Antibody variants against a DUF503 domain-containing protein

The site on this DUF503 domain-containing protein from Gammaproteobacteria is largely helical and crowded with arginines. Each has a flexible hydrocarbon stem and a charged tip that is costly to take out of water, so a binder must deal with both kinds of chemistry at once. Every structure and outcome here is computed, and none comes from a measurement.

Target sequence: MSDHTFCMTLLIIELLIPHAQSLKDKRSGLRGLKDRIRSRFNASVAEVGYQDKWQRSVLAVSLVSSDKRQLESNVARIRRLCAEATDLEIVSIAQEWL

Starting antibody Fv: VH: QVQLVQSGAEVKKPGASVKVSCKGSGYTFTSHFMHWVRQAPGQRLEWIGEISPRLGYTRYNQKFKGRVTLTVDISASTAYMELSSLRSEDTAVYYCARLDSEIFSLDIWGQGTLVTVSS VL: DVVMTQSPLSLPVTPGEPASISCRSSQSLVDDGGYNFLNWYLQKPGQSPQLLIYGASNRASGVPDRFSGSGSGTDFTLKISRVEAEDVGVYYCMQAFQVPDTFGQGTKVEIK

Predicted structure:
């Protein structure tokens, strides 16, 4: 433990998909954001809330690194990416250190 | 044309506060983080912080230790930077700059606002 | 904070000749996907900075192809293949890898 330092953080992103008229529309609307987060960052992404609702979702995003400042920078980049996702309404982005 | 237009030069005494404005036009103001950077005479550029108009999120360079506050007025498409407890070393040109998150870079800069702190 | 070091700090050039500016970071700026968070800016006399290069090697929109960037990790280079009078100003490298973003000292390019 003392020879291996790591940090973990979790982002909880609550969002709306205002124009979704089916679960298919919801999945299509979320796919772009989920794929961009996974492909651009060393992050795991899962939908963890409102799976049965058309216009709401909660995404969990987890990140791990040996360097806390790199995690803070990646969290900042994810927040910036979310700000540009204008086809979604971002209700909140909460962060927890683990 | 995407444009950032800043408020005019300011002269302040030590201990005062200054609030610089930055009006964005030609793009969707809420879709981009706004960053603030300053340049003291003869010194390198220095990052101050960032704000998302859409998210209300802010992040600051710890160097400023809570002396800086970033805000926005979405209806006016305007970002603000307020720096308090001014010191002579805060004399600088203050810039706003828009983030393009696709390239992770500040692609559009305001014209700069000279803030002079003198007794 | 990531320390950015440029050399030279002053670069007098003859028009038509090449110029080269070095930028070194105190830690690697490349992510797991191979992207280098290194940008180059030009500040012409009396103007605000303008973006020249992003991602170490990609020219920003409207930047002439006489400007090129290279390097990875900790060592980066900006080259101007044939300097023109309009290229005078101060060139800055900037890292966007780790908060706070930090800049090099600047390289003043001027006509001799």
């Amino acid at each position: 433990m003392s020879d291996h330092t790591f940090c973990m953080t979790l982002l909880i992103i609550e969002l709306l998909i205002p124009h979704a008229q089916s679960l298919k529309d919801k999945r299509s609307g979320l796919r772009g954001l989920k794929d961009r987060i996974r492909s651009r960052f060393n992050a795991s992404v899962a939908e963890v809330g409102y799976q049965d609702k058309w216009q709401r979702s909660v995404l969990a995003v987890s990140l791990v690194s040996s360097d806390k400042r790199q995690l803070e920078s990646n969290v900042a980049r994810i927040r910036r990416l979310c700000a540009e996702a204008t086809d979604l309404e971002i209700v909140s982005i909460a962060q927890e250190w683990l | 044309q995407v444009q950032l237009v800043q408020s005019g030069a300011e002269v302040k005494k030590p201990g005062a506060s200054v609030k610089v404005s930055c009006k964005g036009s030609g793009y969707t103001f809420t879709s981009h983080f706004m960053h603030w950077v300053r340049q003291a005479p003869g010194q390198r550029l220095e990052w101050i912080g960032e704000i998302s108009p859409r998210l209300g999120y802010t992040r600051y360079n710890q160097k400023f230790k809570g002396r800086v506050t970033l805000t926005v007025d979405i209806s006016a498409s305007t970002a603000y930077m307020e720096l308090s407890s001014l010191r002579s070393e805060d004399t600088a040109v203050y810039y706003c700059a828009r983030l393009d998150s696709e390239i992770f870079s500040l692609d559009i800069w305001g014209q700069g606002t000279l803030v002079t702190v003198s007794s | 904070d990531v320390v950015m070091t440029q050399s030279p700090l002053s670069l007098p050039v003859t028009p038509g000749e090449p110029a080269s500016i070095s930028c070194r970071s105190s830690q690697s700026l490349v992510d797991d996907g191979g992207y280098n968070f290194l940008n180059w800016y030009l500040q012409k006399p009396g103007q605000s900075p303008q973006l020249l290069i992003y991602g170490a090697s990609n020219r920003a929109s409207g930047v002439p192809d006489r400007f090129s960037g290279s390097g990875s990790g900790t060592d980066f280079t900006l080259k101007i293949s044939r300097v023109e009078a309009e290229d005078v100003g101060v060139y800055y490298c900037m890292q966007a890898f780790q908060v706070p973003d930090t800049f090099g000292q600047g390289t003043k390019v001027e006509i001799k």

Residues are numbered sequentially along each chain. Each step is compared with the running best, initially the starting design.

Step 1 is light-chain Q98H, and computed binding goes down. Gln98, in CDR-L3, rests against target Arg69. A shorter, stiffer histidine may fit that arginine less well, but the variant's binding geometry is uncertain.

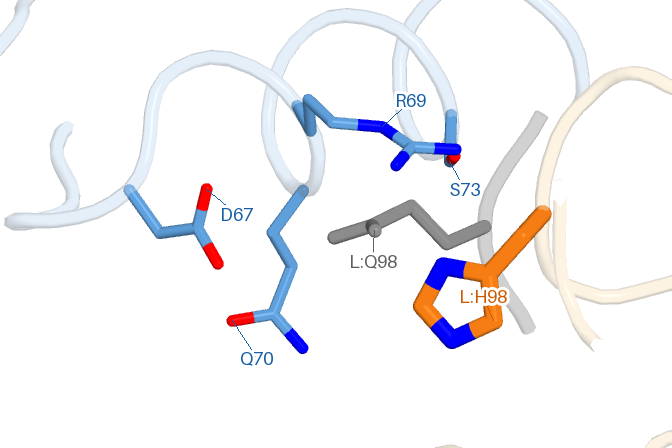
Light-chain Q98H, with the old side chain in gray, the new one in orange, and target Asp67, Arg69, Gln70 and Ser73 in blue. Throughout, dashed lines are the polar contacts of just the one model drawn; the text follows the consensus of the predictions, so the two can differ.

Step 2, heavy-chain Y57I, brings a predicted loss. Tyr57, in CDR-H2, lies against target Arg79. The variant cannot be placed reliably, though branched isoleucine plausibly offers the arginine a poorer surface than a flat ring does.

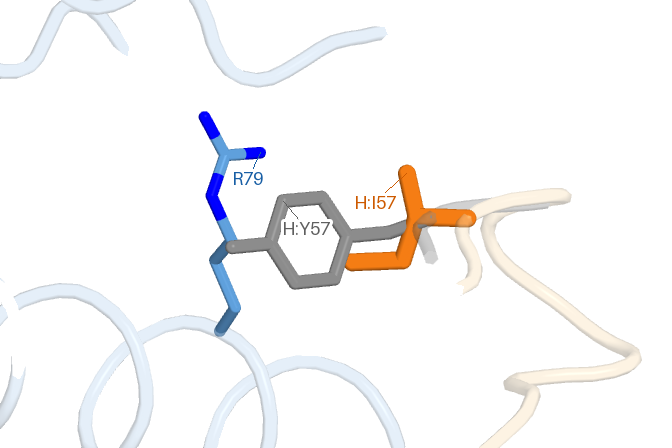
Heavy-chain Y57I beside target Arg79.

With heavy-chain E50N in step 3, computed binding goes down sharply. Glu50, in CDR-H2, forms a salt bridge with target Arg80. No dependable structure emerges, but asparagine is shorter and neutral, so loss of the charge pair is the likely cause.

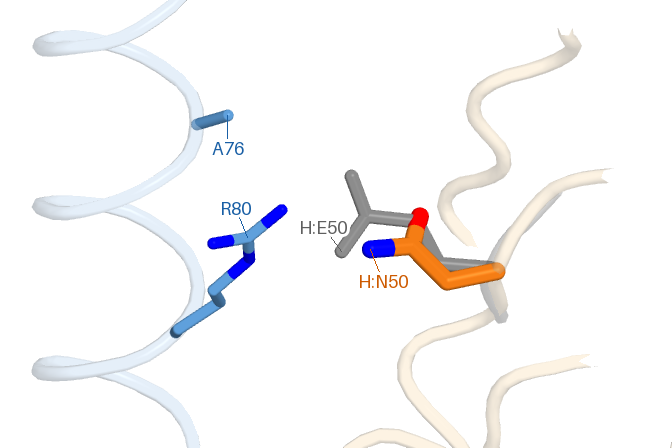
Heavy-chain E50N, overlaid on the earlier design's pose, with target Ala76 and Arg80.

Step 4 combines heavy-chain E50W + light-chain D32H, for a large predicted loss. The acidic partner of target Arg80 is again removed, while light-chain Asp32 only grazes target Asn42 to begin with. Step 3 makes the heavy-chain edit the likelier cause, but the effects are not separated and the new contacts are uncertain.

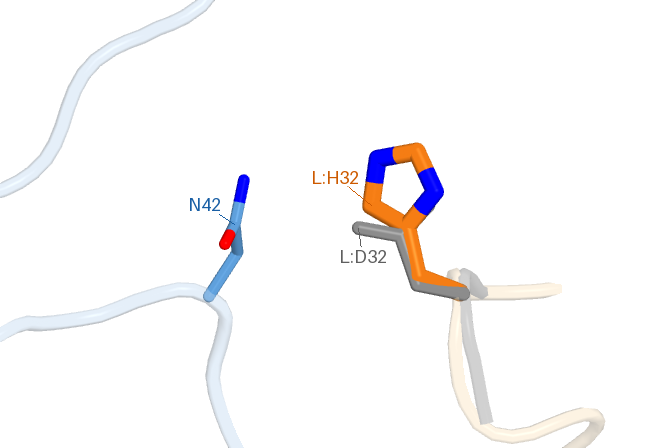
Light-chain D32H, overlaid on the earlier design's pose, with target Asn42.

Step 5 is heavy-chain R54T, and computed binding goes down. Arg54, in CDR-H2, hydrogen-bonds to the backbone of target Cys82, Ala83, Ala85 and Leu88, where a helix runs out into a loop. Arginine suits the exposed carbonyls of a helix end. Threonine probably cannot reach them, although its placement is unresolved.

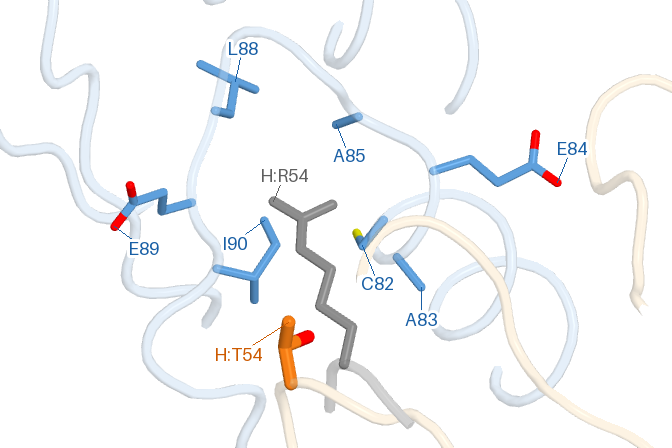
Heavy-chain R54T with target residues including Cys82, Ala83, Ala85 and Leu88.

Heavy-chain R54L, in step 6, also gives a predicted loss. Leucine might preserve some of the arginine's contact with target Ala83, but its side chain donates no hydrogen bonds. This complex is uncertain too, yet both replacements suggest that the position needs a long donor.

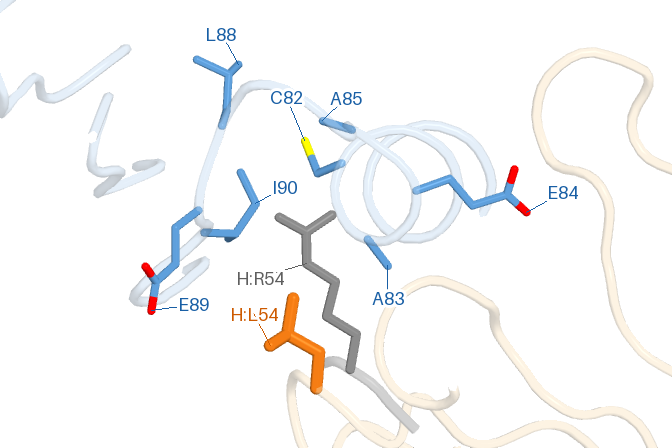
Heavy-chain R54L with target residues including Cys82, Ala83, Ala85 and Leu88.

Step 7 pairs heavy-chain S31E + L55I, and computed binding goes down steeply. Ser31 brushes target Ala83, Glu84 and Thr86, while Leu55 nestles against target Arg79, Ala83 and Ile90. The new glutamate could repel Glu84, or the branching of isoleucine could spoil the fit. Without a trustworthy structure or separate variants, neither edit can be singled out.

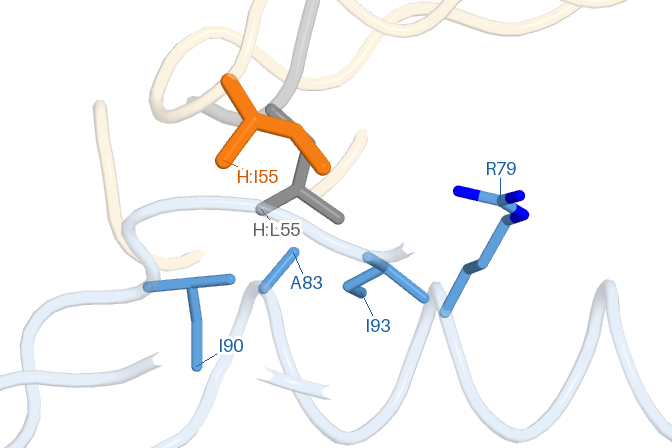
Heavy-chain L55I with target Arg79, Ala83, Ile90 and Ile93.

Step 8, light-chain F37L, gives a large predicted gain and becomes the running best. In CDR-L1, both phenylalanine and leucine lean on target Arg77, and the differences appear elsewhere. Heavy-chain His32 gains a hydrogen bond to target Glu84, heavy-chain Ser101 bonds to the backbone of target Arg80, and heavy-chain Phe104 meets that same arginine. The salt bridge from heavy-chain Glu102 to target Arg40 disappears, as does the bond from the light-chain Ala96 backbone to target Arg77. The smaller side chain may let the neighboring loops settle better against the helix.

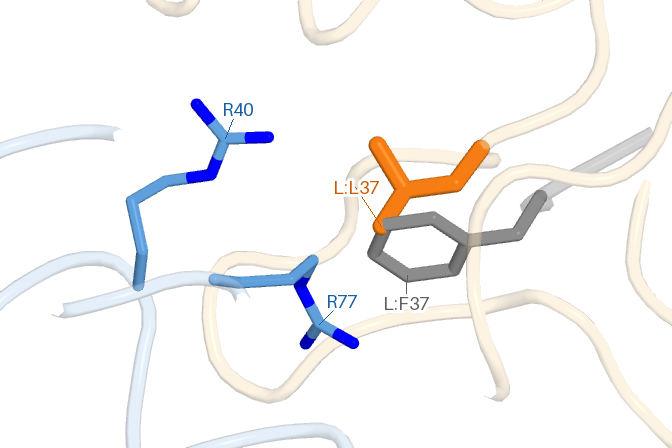
Light-chain F37L with target Arg40 and Arg77.

In step 9, heavy-chain Y57D, computed binding goes down. Aspartate replaces the ring's contact with target Arg79 by a salt bridge, and the light chain picks up contacts. However, heavy-chain Phe33 and Leu55 both part from Arg79, and Leu55 also leaves target Ile93. A charge pair apparently cannot make up for the packing around this arginine.

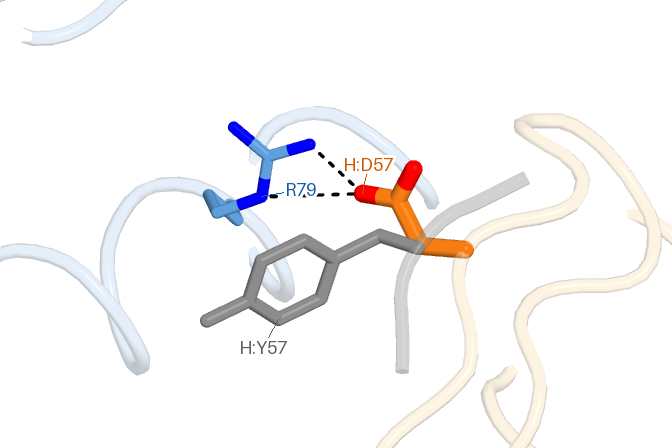
Heavy-chain Y57D beside target Arg79.

Step 10 is heavy-chain Y57H, a large predicted loss. Histidine scarcely reaches target Arg79, heavy-chain Leu55 loses its hold on target Arg79 and Ala83, and heavy-chain Arg59 loses a salt bridge to target Glu72. Taken with isoleucine and aspartate, this suggests that tyrosine's larger ring supports the surrounding cluster.

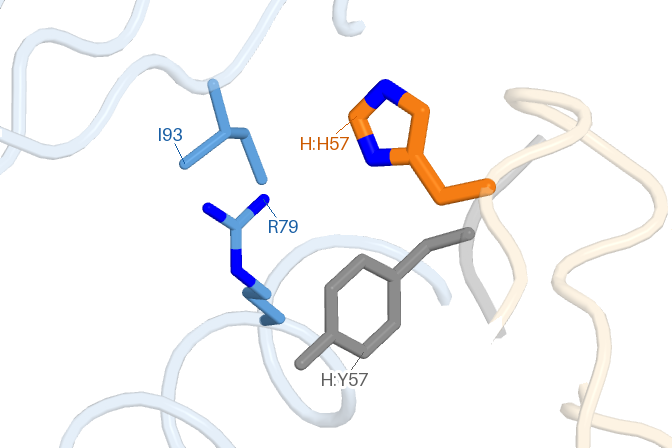
Heavy-chain Y57H with target Arg79 and Ile93.

Step 11 joins heavy-chain S101L + light-chain G33N, and computed binding goes down. In CDR-H3, leucine keeps serine's packing with target Arg80, Leu81 and Glu84, but the hydrogen bonds to Glu84 and the Arg80 backbone vanish. Heavy-chain His32 also loses its bond to Glu84. The light-chain edit trades a backbone bond with target Ser39 for a bond to the target Arg40 backbone and contact with neighboring Phe41. The broken network around Glu84 is a plausible cause, though neither edit is tested alone.

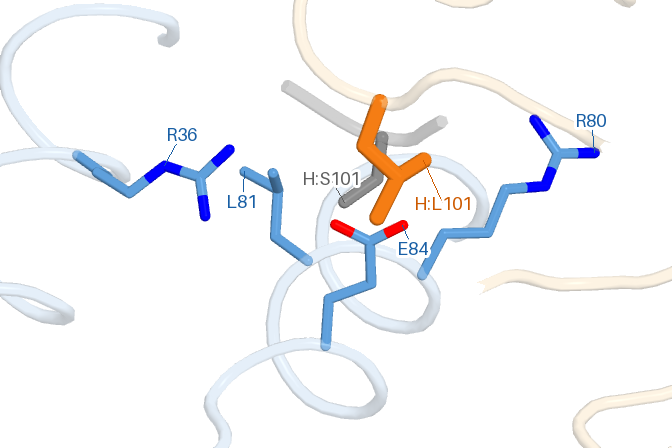
Heavy-chain S101L with target Arg36, Arg80, Leu81 and Glu84.

Heavy-chain F33Y, in step 12, yields a predicted gain and is carried forward. Either ring in this CDR-H1 position covers target Arg79, Arg80 and Ala83. Meanwhile, heavy-chain Arg54 loses its bonds to the backbone of target Cys82 and Ala83, and heavy-chain Arg59 approaches the like charge of target Arg79. These contacts do not explain the gain.

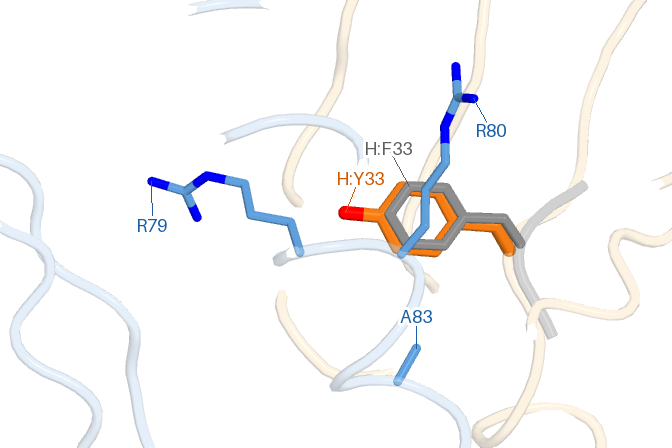
Heavy-chain F33Y with target Arg79, Arg80 and Ala83.

Step 13, heavy-chain H35W, leaves computed binding about level, and the running best stands. Tryptophan presses against target Arg80, which histidine only skims, but light-chain Phe97 loses packing with target Arg77. The changes may offset each other.

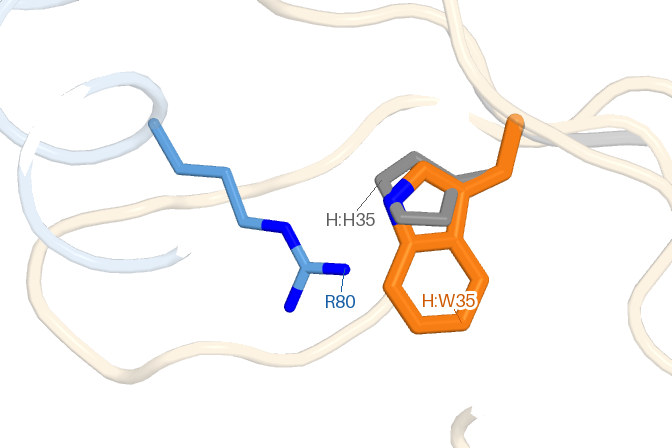
Heavy-chain H35W beside target Arg80.

Step 14 is heavy-chain Y33F + F104D, and computed binding goes up, making this the running best. The restored Phe33 touches the same residues as tyrosine. In CDR-H3, Phe104 lies against target Arg40, Arg77 and Leu81, whereas Asp104 forms salt bridges with Arg40 and Arg77. The antibody shifts on the target: heavy-chain Arg54 regains its bonds to the helix end, and heavy-chain Ser31 bonds backbone to backbone with target Glu84, while heavy-chain Ser101 loses its bond to target Arg80. This design differs from that of step 8 only by F104D and ranks above it, so the aspartate helps, probably by matching the local positive charge. Whether the return to Phe33 contributes is unknown.

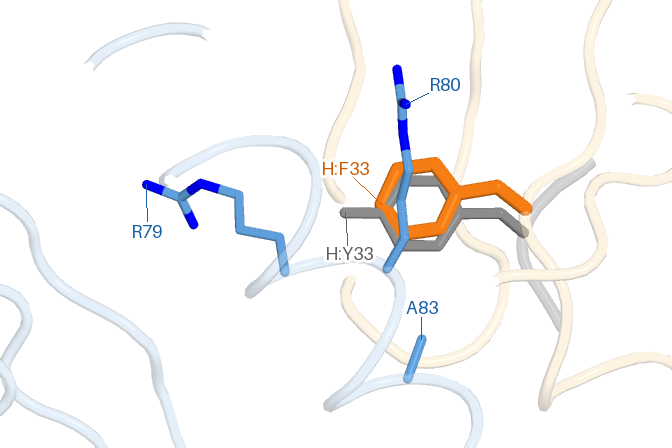
Heavy-chain Y33F with target Arg79, Arg80 and Ala83.

With light-chain L37W in step 15, the result is a large predicted loss. Tryptophan still contacts target Arg77, which gains bonds to the backbone of light-chain Ala96 and Phe97 but loses its salt bridge with light-chain Asp31. Heavy-chain Asp104 switches from target Arg40 to Arg80. Both phenylalanine and tryptophan fare much worse than leucine here, suggesting that a bulky ring disturbs the arrangement around Arg77.

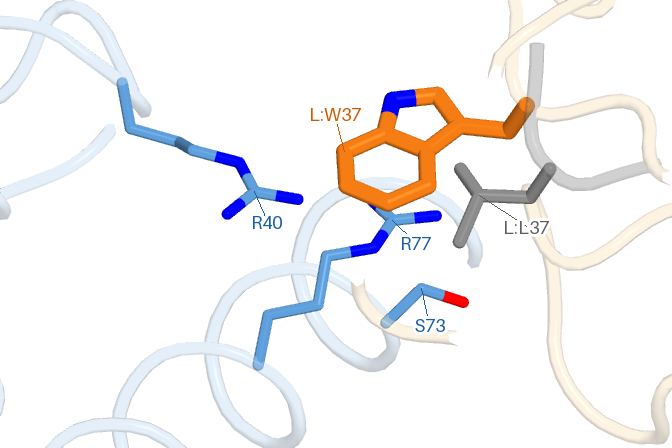
Light-chain L37W with target Arg40, Ser73 and Arg77.

The best design overall is that of step 14, which differs from the start by light-chain F37L + heavy-chain F104D. It shows a large predicted gain over the start, and its interface is modelled with confidence.

Final sequence: VH: QVQLVQSGAEVKKPGASVKVSCKGSGYTFTSHFMHWVRQAPGQRLEWIGEISPRLGYTRYNQKFKGRVTLTVDISASTAYMELSSLRSEDTAVYYCARLDSEIDSLDIWGQGTLVTVSS VL: DVVMTQSPLSLPVTPGEPASISCRSSQSLVDDGGYNLLNWYLQKPGQSPQLLIYGASNRASGVPDRFSGSGSGTDFTLKISRVEAEDVGVYYCMQAFQVPDTFGQGTKVEIK

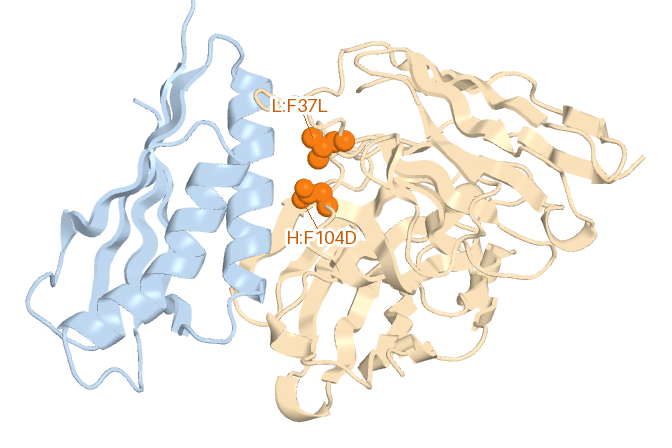
The final complex, with the target in pale blue, the antibody in pale orange, and side chains that differ from the start as orange spheres.

The predictions favor giving each target arginine its own kind of partner. Target Arg80 is best served by the acid at heavy-chain Glu50, and target Arg40 and Arg77 by heavy-chain Asp104, with a modest aliphatic side chain, light-chain Leu37, alongside. Target Arg79 instead favors packing, supplied by heavy-chain Tyr57, Leu55 and an aromatic ring at position 33. At the helix end, the predictions favor a long hydrogen-bond donor, heavy-chain Arg54, and less certainly the small, polar heavy-chain Ser31 and Ser101 near target Glu84. Light-chain Gln98 is preferred to histidine beside target Arg69. The changes to avoid, on the same computed evidence, are removing the charge of heavy-chain Glu50, shortening heavy-chain Arg54, placing a large ring at light-chain position 37, and trading heavy-chain Tyr57 for a smaller side chain, even one that makes a salt bridge.